# Designing an antibody against a choice-of-anchor D domain

The target is a choice-of-anchor D domain-containing protein from Caldicellulosiruptor morganii.

Target sequence: MKSFRHNQHKQKNVNFGTVSIGNTYKKTITISNSGSANLKISAATIGGTDTDEFSFEANKVINKILKPKEKISFNVILKPKTRGTKSAYITITSNDINKKSKITLSAKVK

Starting antibody Fv, numbered sequentially along each chain: VH: DVKLVESGGGLVKLGGSLKLSCAASGFIYVYNYMSWVRQTPEKRLELVAVINIALDEIYYPDTVKGRFTISRDNAQNTLYLQMSSLKSEDTALYYCARIPPGGGQKGNYWGQGTTLTVSS VL: DVVMTQTPLSLPVSLGDQASISCRSSQSLLHSGGNTYVHWYLQKPGQSPKLLIYKVSLRASGVPDRFSGSGSGTDFTLKISRVEAEDLGVYFCSQALYYPQTFGGGTKLEIK

The predicted pose of the binder on its target:
Amino acid sequence: MKSFRHNQHKQKNVNFGTVSIGNTYKKTITISNSGSANLKISAATIGGTDTDEFSFEANKVINKILKPKEKISFNVILKPKTRGTKSAYITITSNDINKKSKITLSAKVK
Amino acid sequence: DVKLVESGGGLVKLGGSLKLSCAASGFIYVYNYMSWVRQTPEKRLELVAVINIALDEIYYPDTVKGRFTISRDNAQNTLYLQMSSLKSEDTALYYCARIPPGGGQKGNYWGQGTTLTVSS
Amino acid sequence: DVVMTQTPLSLPVSLGDQASISCRSSQSLLHSGGNTYVHWYLQKPGQSPKLLIYKVSLRASGVPDRFSGSGSGTDFTLKISRVEAEDLGVYFCSQALYYPQTFGGGTKLEIK
């Protein structure tokens, strides 16, 4: 049996652009199953050097099972704390053929 | 609340082996860096192992590389440190910790430590 | 490895005094993105280290504003504007830009 499960985060890079301290910014990520079997998401984590300034709705992602054609969405939140270029990444672990998918998060805080 | 509890410390002869455990509870699944940090009798803090379980990446400083192995049991939410070829300089209080690579506030948690004493 | 050198090793004070602790790195800790990953921990007697200041100058949750951090490049300072009994213990600086993350040798803040 050949099974194609696609973590279809077409936004492999989520760039908040130029932002300011004192505000909160949000972007939505959609994961879809374009494959023929169930997509099981076993983990979703945030890493990188600026993880204290980013967060995401992990409870909407972890342990979710998507049937073929199903989609889920979750928010990534940036609350800038210091000036400079910010980077982090969300790693999605699933039963997809690419078992670990990385979504890069970036911003420039002035 | 995140809580980290280390166990498995004790007295071991030179060249011996010991496995430390760290039970995690109240775990926030969004942070996946786990570390072992030791505090020597002189009170110096030294990183001895880091695992990023999301990327299957592990780091050891040269002082323990080849002798120490960090591992994790996700089902039991437990972190391990297997130590072998123990030397007197390995005598220390060993902390289990969650320390992000940038060292920021989120995910920075330390246990109470477990003591390893290496005797000659 | 990046060496973090703390001074003084022991800092006797009277309650209410101002205290200042210095930390110097063996190489510049400026990151090209403008961030500096230098942190301060306080280890109270019988406890594990707890994060006090991160990214040079940001106070961790619950840390009073009498604590302040400053510095850039290789030279970093933690100041306590008015020492209270709960501030006593050992202070550690650390850098988290280069692996392995490294710590200063500690500064014991104690009553004269």

Every structure and effect here is a prediction, and nothing has been measured.

## Light CDR1, heavy CDR1 and heavy CDR3

Q: What do heavy G102S and light Y37F do to the starting design?

A: The pair is predicted to impair binding and is dropped. Heavy Gly102 grazes target Thr49, while light Tyr37 rests on Thr49 and hydrogen-bonds to Asp50. Phenylalanine lacks the hydroxyl for that bond, a plausible cost, but the variant has no reliable pose and either mutation could be responsible.

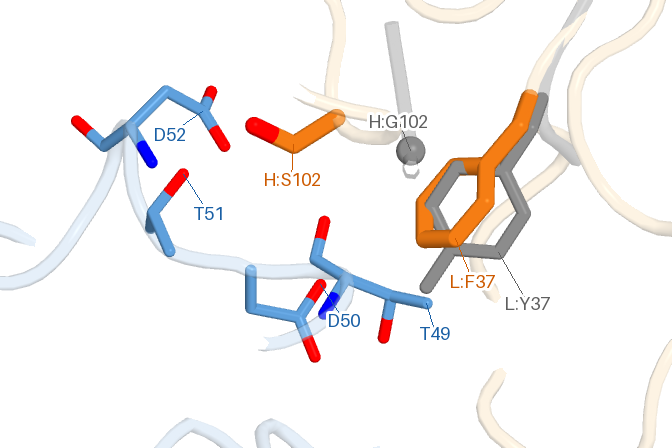
Light Y37F and heavy G102S laid onto the earlier pose near target Thr49 to Asp52, with old side chains gray, new ones orange and target residues blue. Each close-up shows one of several predicted models, with close polar atoms joined by dashes; the text counts only contacts that most of the models share.

Q: How do heavy N32P and Q105E fare?

A: This step is computed to be favorable and becomes the current lead. Heavy Pro32 still lies against target Thr45, though without asparagine's hydrogen bond. In CDR3, Gln105 brushes target Asp52, whereas Glu105 makes no lasting contact. Heavy CDR2 also loses backbone bonds to target Lys100 and packing on Thr91. These losses don't explain the gain; proline may stiffen CDR1, but neither mutation is tested alone.

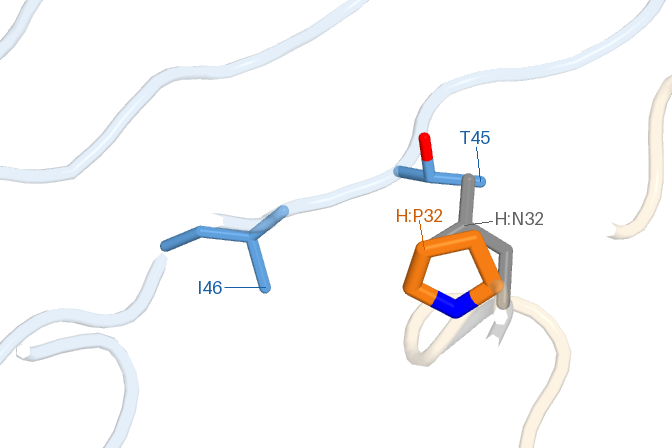
Heavy N32P beside target Thr45 and Ile46.

Q: What about light G33P with Y37L?

A: Together they are expected to hurt, so the current lead stays. Light Gly33 makes a backbone hydrogen bond with target Thr85, which proline, rigid and lacking an amide hydrogen, could disrupt. Leucine cannot replace Tyr37's bond to target Asp50. Without a dependable pose, both explanations remain inferences.

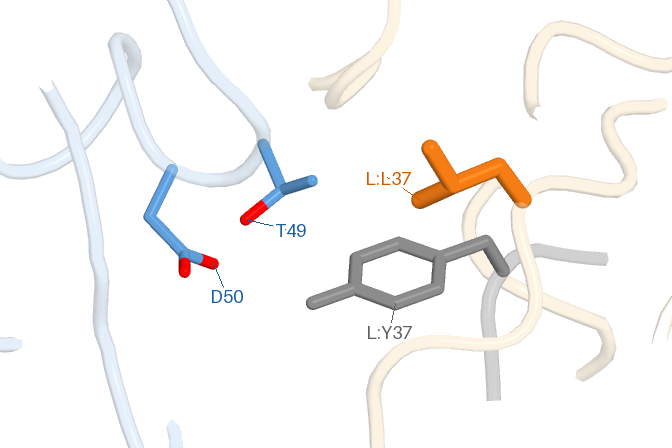
Light Y37L near target Thr49 and Asp50.

Q: What happens with heavy G102N alone?

A: It is predicted to impair binding sharply and is discarded. The glycine only skims target Gly48 and Thr49, and asparagine yields no trustworthy pose. Such light contacts don't explain so large an effect.

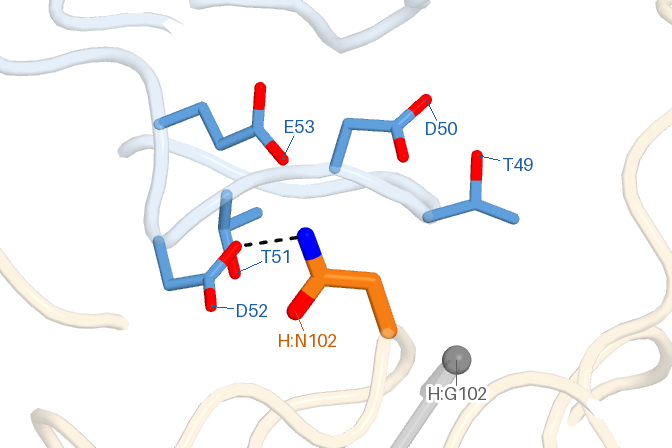
Heavy G102N beside the target loop from Thr49 to Glu53.

Q: And light N35F?

A: This mutation is computed to be strongly unfavorable and is left behind. Light Asn35 hydrogen-bonds to target Lys86 and the backbone of Thr85. A bulky, nonpolar ring can do neither, which may be why no convincing pose emerges.

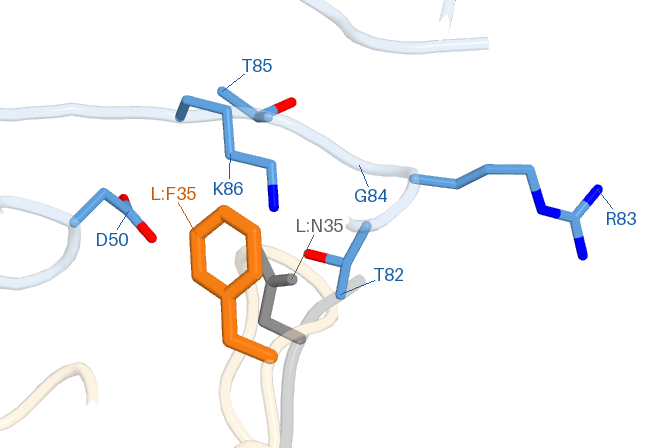
Light N35F near target Asp50 and Thr82 to Lys86.

Q: How does heavy G102T combine with light G33F?

A: The combination is expected to hurt badly and is not kept. Threonine adds a branched side chain beside target Gly48 and Thr49, while phenylalanine replaces the flexible glycine whose backbone bonds to target Thr85. Either might distort its loop, but the pose is too uncertain to tell.

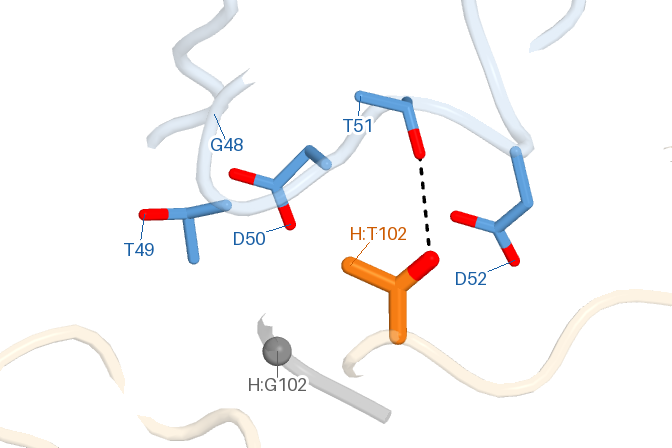
Heavy G102T alongside target Gly48 to Asp52.

Q: What comes of heavy Y33F with light Y37R?

A: The step is predicted to impair binding, leaving the current lead in place. Heavy Tyr33, in CDR1, now only brushes target Tyr89. Arginine at light 37 might seem a match for target Asp50, but it gives up the ring lying on Thr49. No reliable pose shows a salt bridge, and the mutations' effects cannot be separated.

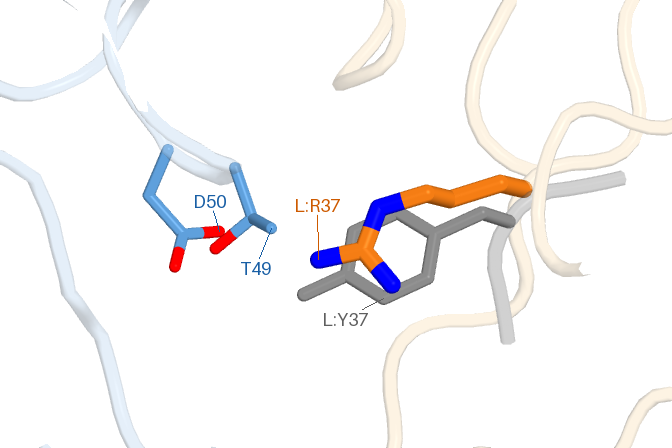
Light Y37R facing target Thr49 and Asp50.

## The CDR1 and CDR2 loops of both chains

Q: What does light L58W do?

A: It is computed to be unfavorable and is dropped. In CDR2, light Leu58 sits against target Thr82; tryptophan keeps that contact and also reaches Ile21. The added packing doesn't account for the result, though the large ring may be awkward to accommodate.

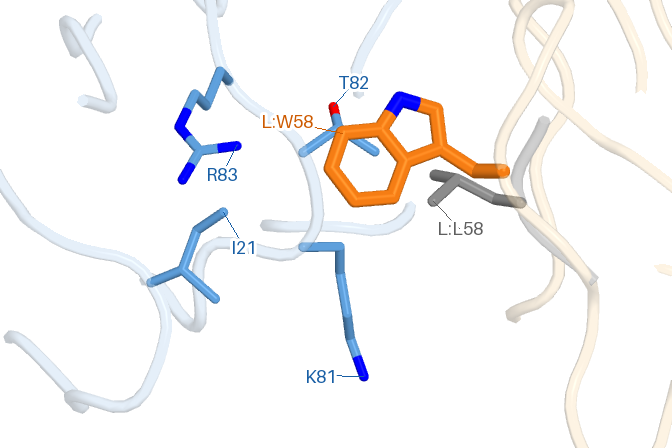
Light L58W among target Ile21, Lys81, Thr82 and Arg83.

Q: How about heavy Y33R with light N35L?

A: These mutations are expected to hurt considerably, and neither is kept. Arginine puts a charge where heavy Tyr33 grazes target Tyr89. Leucine is close to asparagine in size but cannot make its bonds to target Thr85 and Lys86. No credible pose appears, consistent with N35F, although the arginine may contribute.

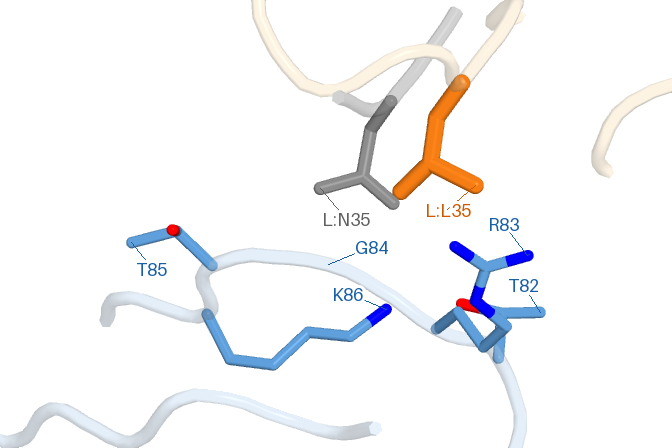
Light N35L beside target Thr82 to Lys86.

Q: What follows from heavy N52S and A54I?

A: Binding is predicted to be greatly impaired, so the current lead stands. Both original CDR2 residues make only glancing contact with target Lys100, and the variant's placement is uncertain. Isoleucine could crowd the target's strands, but the contacts offer no clear explanation.

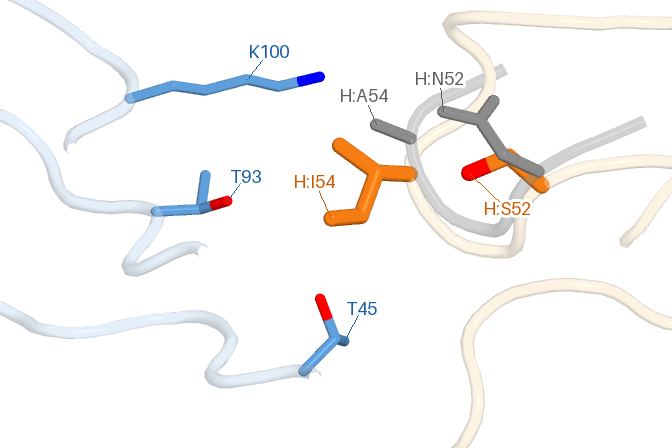
Heavy A54I and N52S near target Thr45, Thr93 and Lys100.

Q: And heavy Y29F with V30P?

A: The pair is computed to be highly unfavorable and is set aside. Heavy Tyr29 skims target Ala44 and Thr45, while Val30 leans on Phe56 and makes a backbone hydrogen bond with Ile46. Proline could spoil this pairing with a target strand, though there is no firm pose and Y29F is not tested separately.

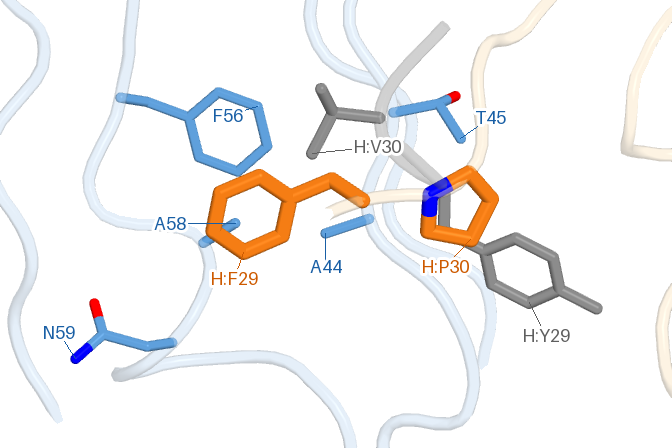
Heavy V30P and Y29F laid onto the earlier pose near target Ala44, Thr45 and Phe56.

Q: What is the effect of light K55L?

A: It is expected to hurt severely and is not carried forward. Light Lys55 forms salt bridges with target Asp50, Asp52 and Glu53, despite the like charge of target Lys86 nearby. Leucine gives no dependable pose, probably because it leaves this acidic cluster without its positive partner.

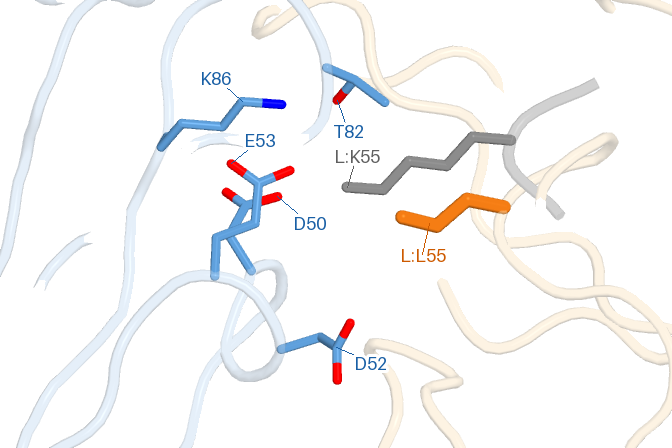
Light K55L near target Asp50, Asp52, Glu53 and Lys86.

Q: How does heavy I58T fare?

A: The mutation is predicted to improve binding and joins the current lead. Neither residue at this CDR2 position keeps contact with the target. Nearby, heavy Asn52 regains a hydrogen bond to target Tyr89, the Ile53 backbone bonds to Lys100, and Ala54 meets Thr91. Meanwhile, heavy Tyr31 leaves target Ile46, and heavy Lys106 leaves Asp52 and Phe54. The benefit seems indirect, perhaps from CDR2 settling differently.

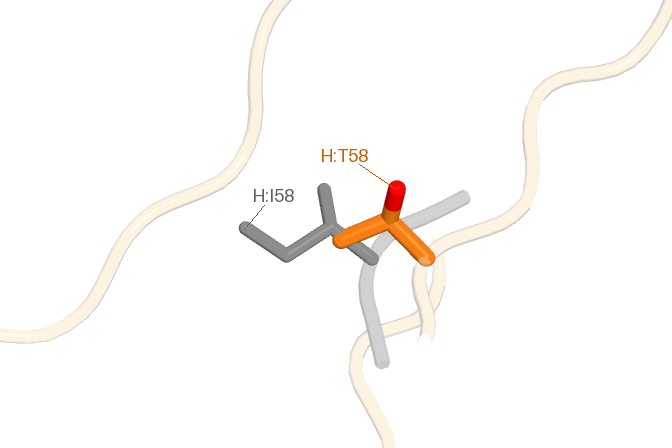
Heavy I58T, with no target residue close enough to draw.

## The CDR3 loops and heavy CDR1

Q: What do heavy V30K and G103N bring?

A: This step is computed to be very unfavorable and is discarded. Lysine puts a long, charged side chain where heavy Val30 meets target Phe56, and asparagine replaces a CDR3 glycine that grazes target Asp52. Lost hydrophobic packing is plausible, but with no reliable pose, neither mutation can be singled out.

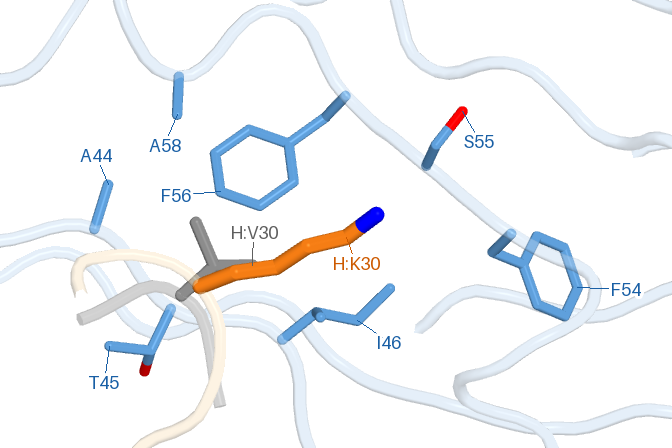
Heavy V30K near target Ile46, Phe54 and Phe56.

Q: What about heavy G102Y?

A: Tyrosine is predicted to improve binding greatly, and the variant becomes the current lead. Glycine's backbone bond with target Thr49 gives way to packing against Gly48 and Thr49. Heavy Tyr31, Ala54 and Lys106 gain contact with target Ile46, Thr45 and Asp52, respectively. Heavy Pro32 leaves target Gly47, and heavy Asn52 and Ile53 lose their hydrogen bonds.

A flat ring may cover this glycine-containing target loop in a way that serine, asparagine and threonine cannot. However, those were tried before I58T, and only asparagine alone.

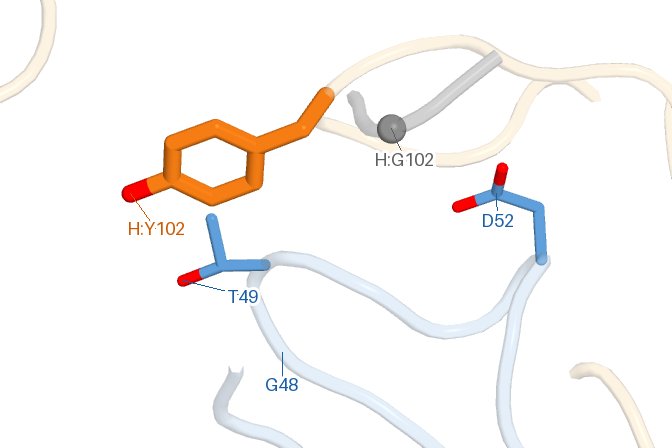
Heavy G102Y with target Gly48, Thr49 and Asp52.

Q: What happens with heavy Y102G and light Y99L?

A: The pair is expected to hurt and is dropped. Glycine recovers its backbone bond with target Thr49 but gives up the ring's packing. Heavy Tyr31 shifts from target Ile46 to Thr51, heavy Lys106 leaves Asp52, and light Asn35 loses its bond to Thr82. Light 99, in CDR3, has no stable target contact either way. The result fits a useful Tyr102, but Y99L may share the cost.

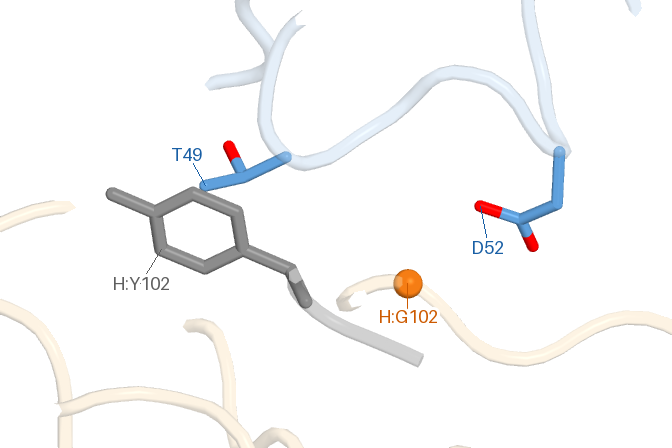
Heavy Y102G near target Thr49 and Asp52, with the old binder laid onto the new pose.

Q: And light Y99L by itself?

A: It is computed to be unfavorable, so Tyr99 stays. Leucine again makes no lasting target contact. The backbones of heavy Glu105 and Lys106 gain bonds to target Asp52, but light Asn35 loses its bond to Lys86 and light Leu58 leaves Lys81. Tyr99 may support the surrounding loops.

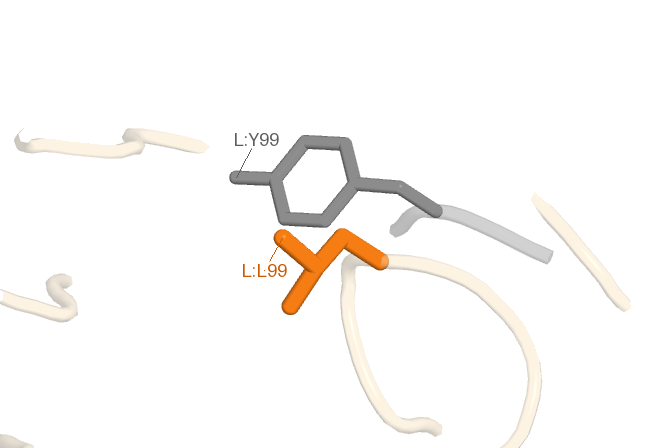
Light Y99L, with no target residue within drawing range.

## The whole interface

The best design carries heavy N32P, I58T, G102Y and Q105E, with the light chain unchanged. These mutations together are predicted to improve binding greatly over the start, with moderate confidence in the modelled interface.

Final sequence: VH: DVKLVESGGGLVKLGGSLKLSCAASGFIYVYPYMSWVRQTPEKRLELVAVINIALDETYYPDTVKGRFTISRDNAQNTLYLQMSSLKSEDTALYYCARIPPYGGEKGNYWGQGTTLTVSS VL: DVVMTQTPLSLPVSLGDQASISCRSSQSLLHSGGNTYVHWYLQKPGQSPKLLIYKVSLRASGVPDRFSGSGSGTDFTLKISRVEAEDLGVYFCSQALYYPQTFGGGTKLEIK

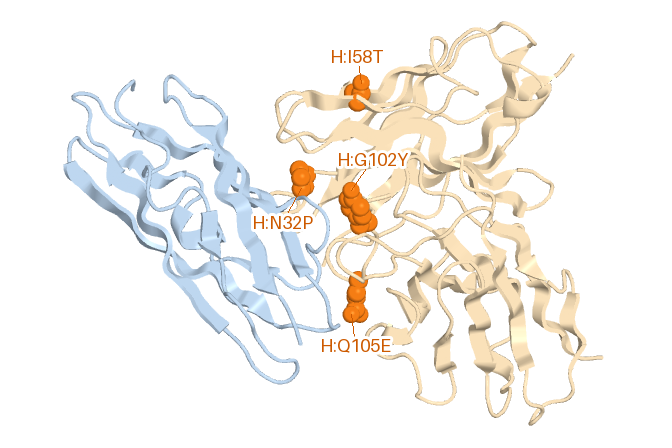
The final complex, with the target pale blue, the binder pale orange and side chains that differ from the start as orange spheres.

Q: What does this target want from a binder?

A: Around the target loop from Gly48 to Glu53, the predictions favor tyrosine at heavy 102 covering Gly48 and Thr49, and lysine at light 55 facing the acidic residues. They also favor keeping light Tyr37, whose ring meets Thr49 and whose hydroxyl reaches Asp50, although it is only mutated in pairs.

From target Lys81 to Lys86, they favor a small hydrogen-bonding side chain at light 35 and leucine over tryptophan at light 58. Light Gly33 supplies a backbone bond to Thr85, and light Tyr54 bonds to Lys81.

Along the target's strands, the best model uses heavy Val30, Tyr31 and Pro32 to cover Phe56, Ile46 and Thr45. Heavy Tyr33 bonds to target Tyr89, while a small Ala54 and an acidic Asp56 in the heavy chain engage target Lys100. Away from direct contact, heavy Thr58 and light Tyr99 are preferred.

The predictions argue against nonpolar replacements for light Asn35 or Lys55, and against asparagine at heavy 102. More tentatively, since the evidence comes from paired mutations, they disfavor proline or large replacements at heavy Val30 and light Gly33, where the backbone itself bonds to the target.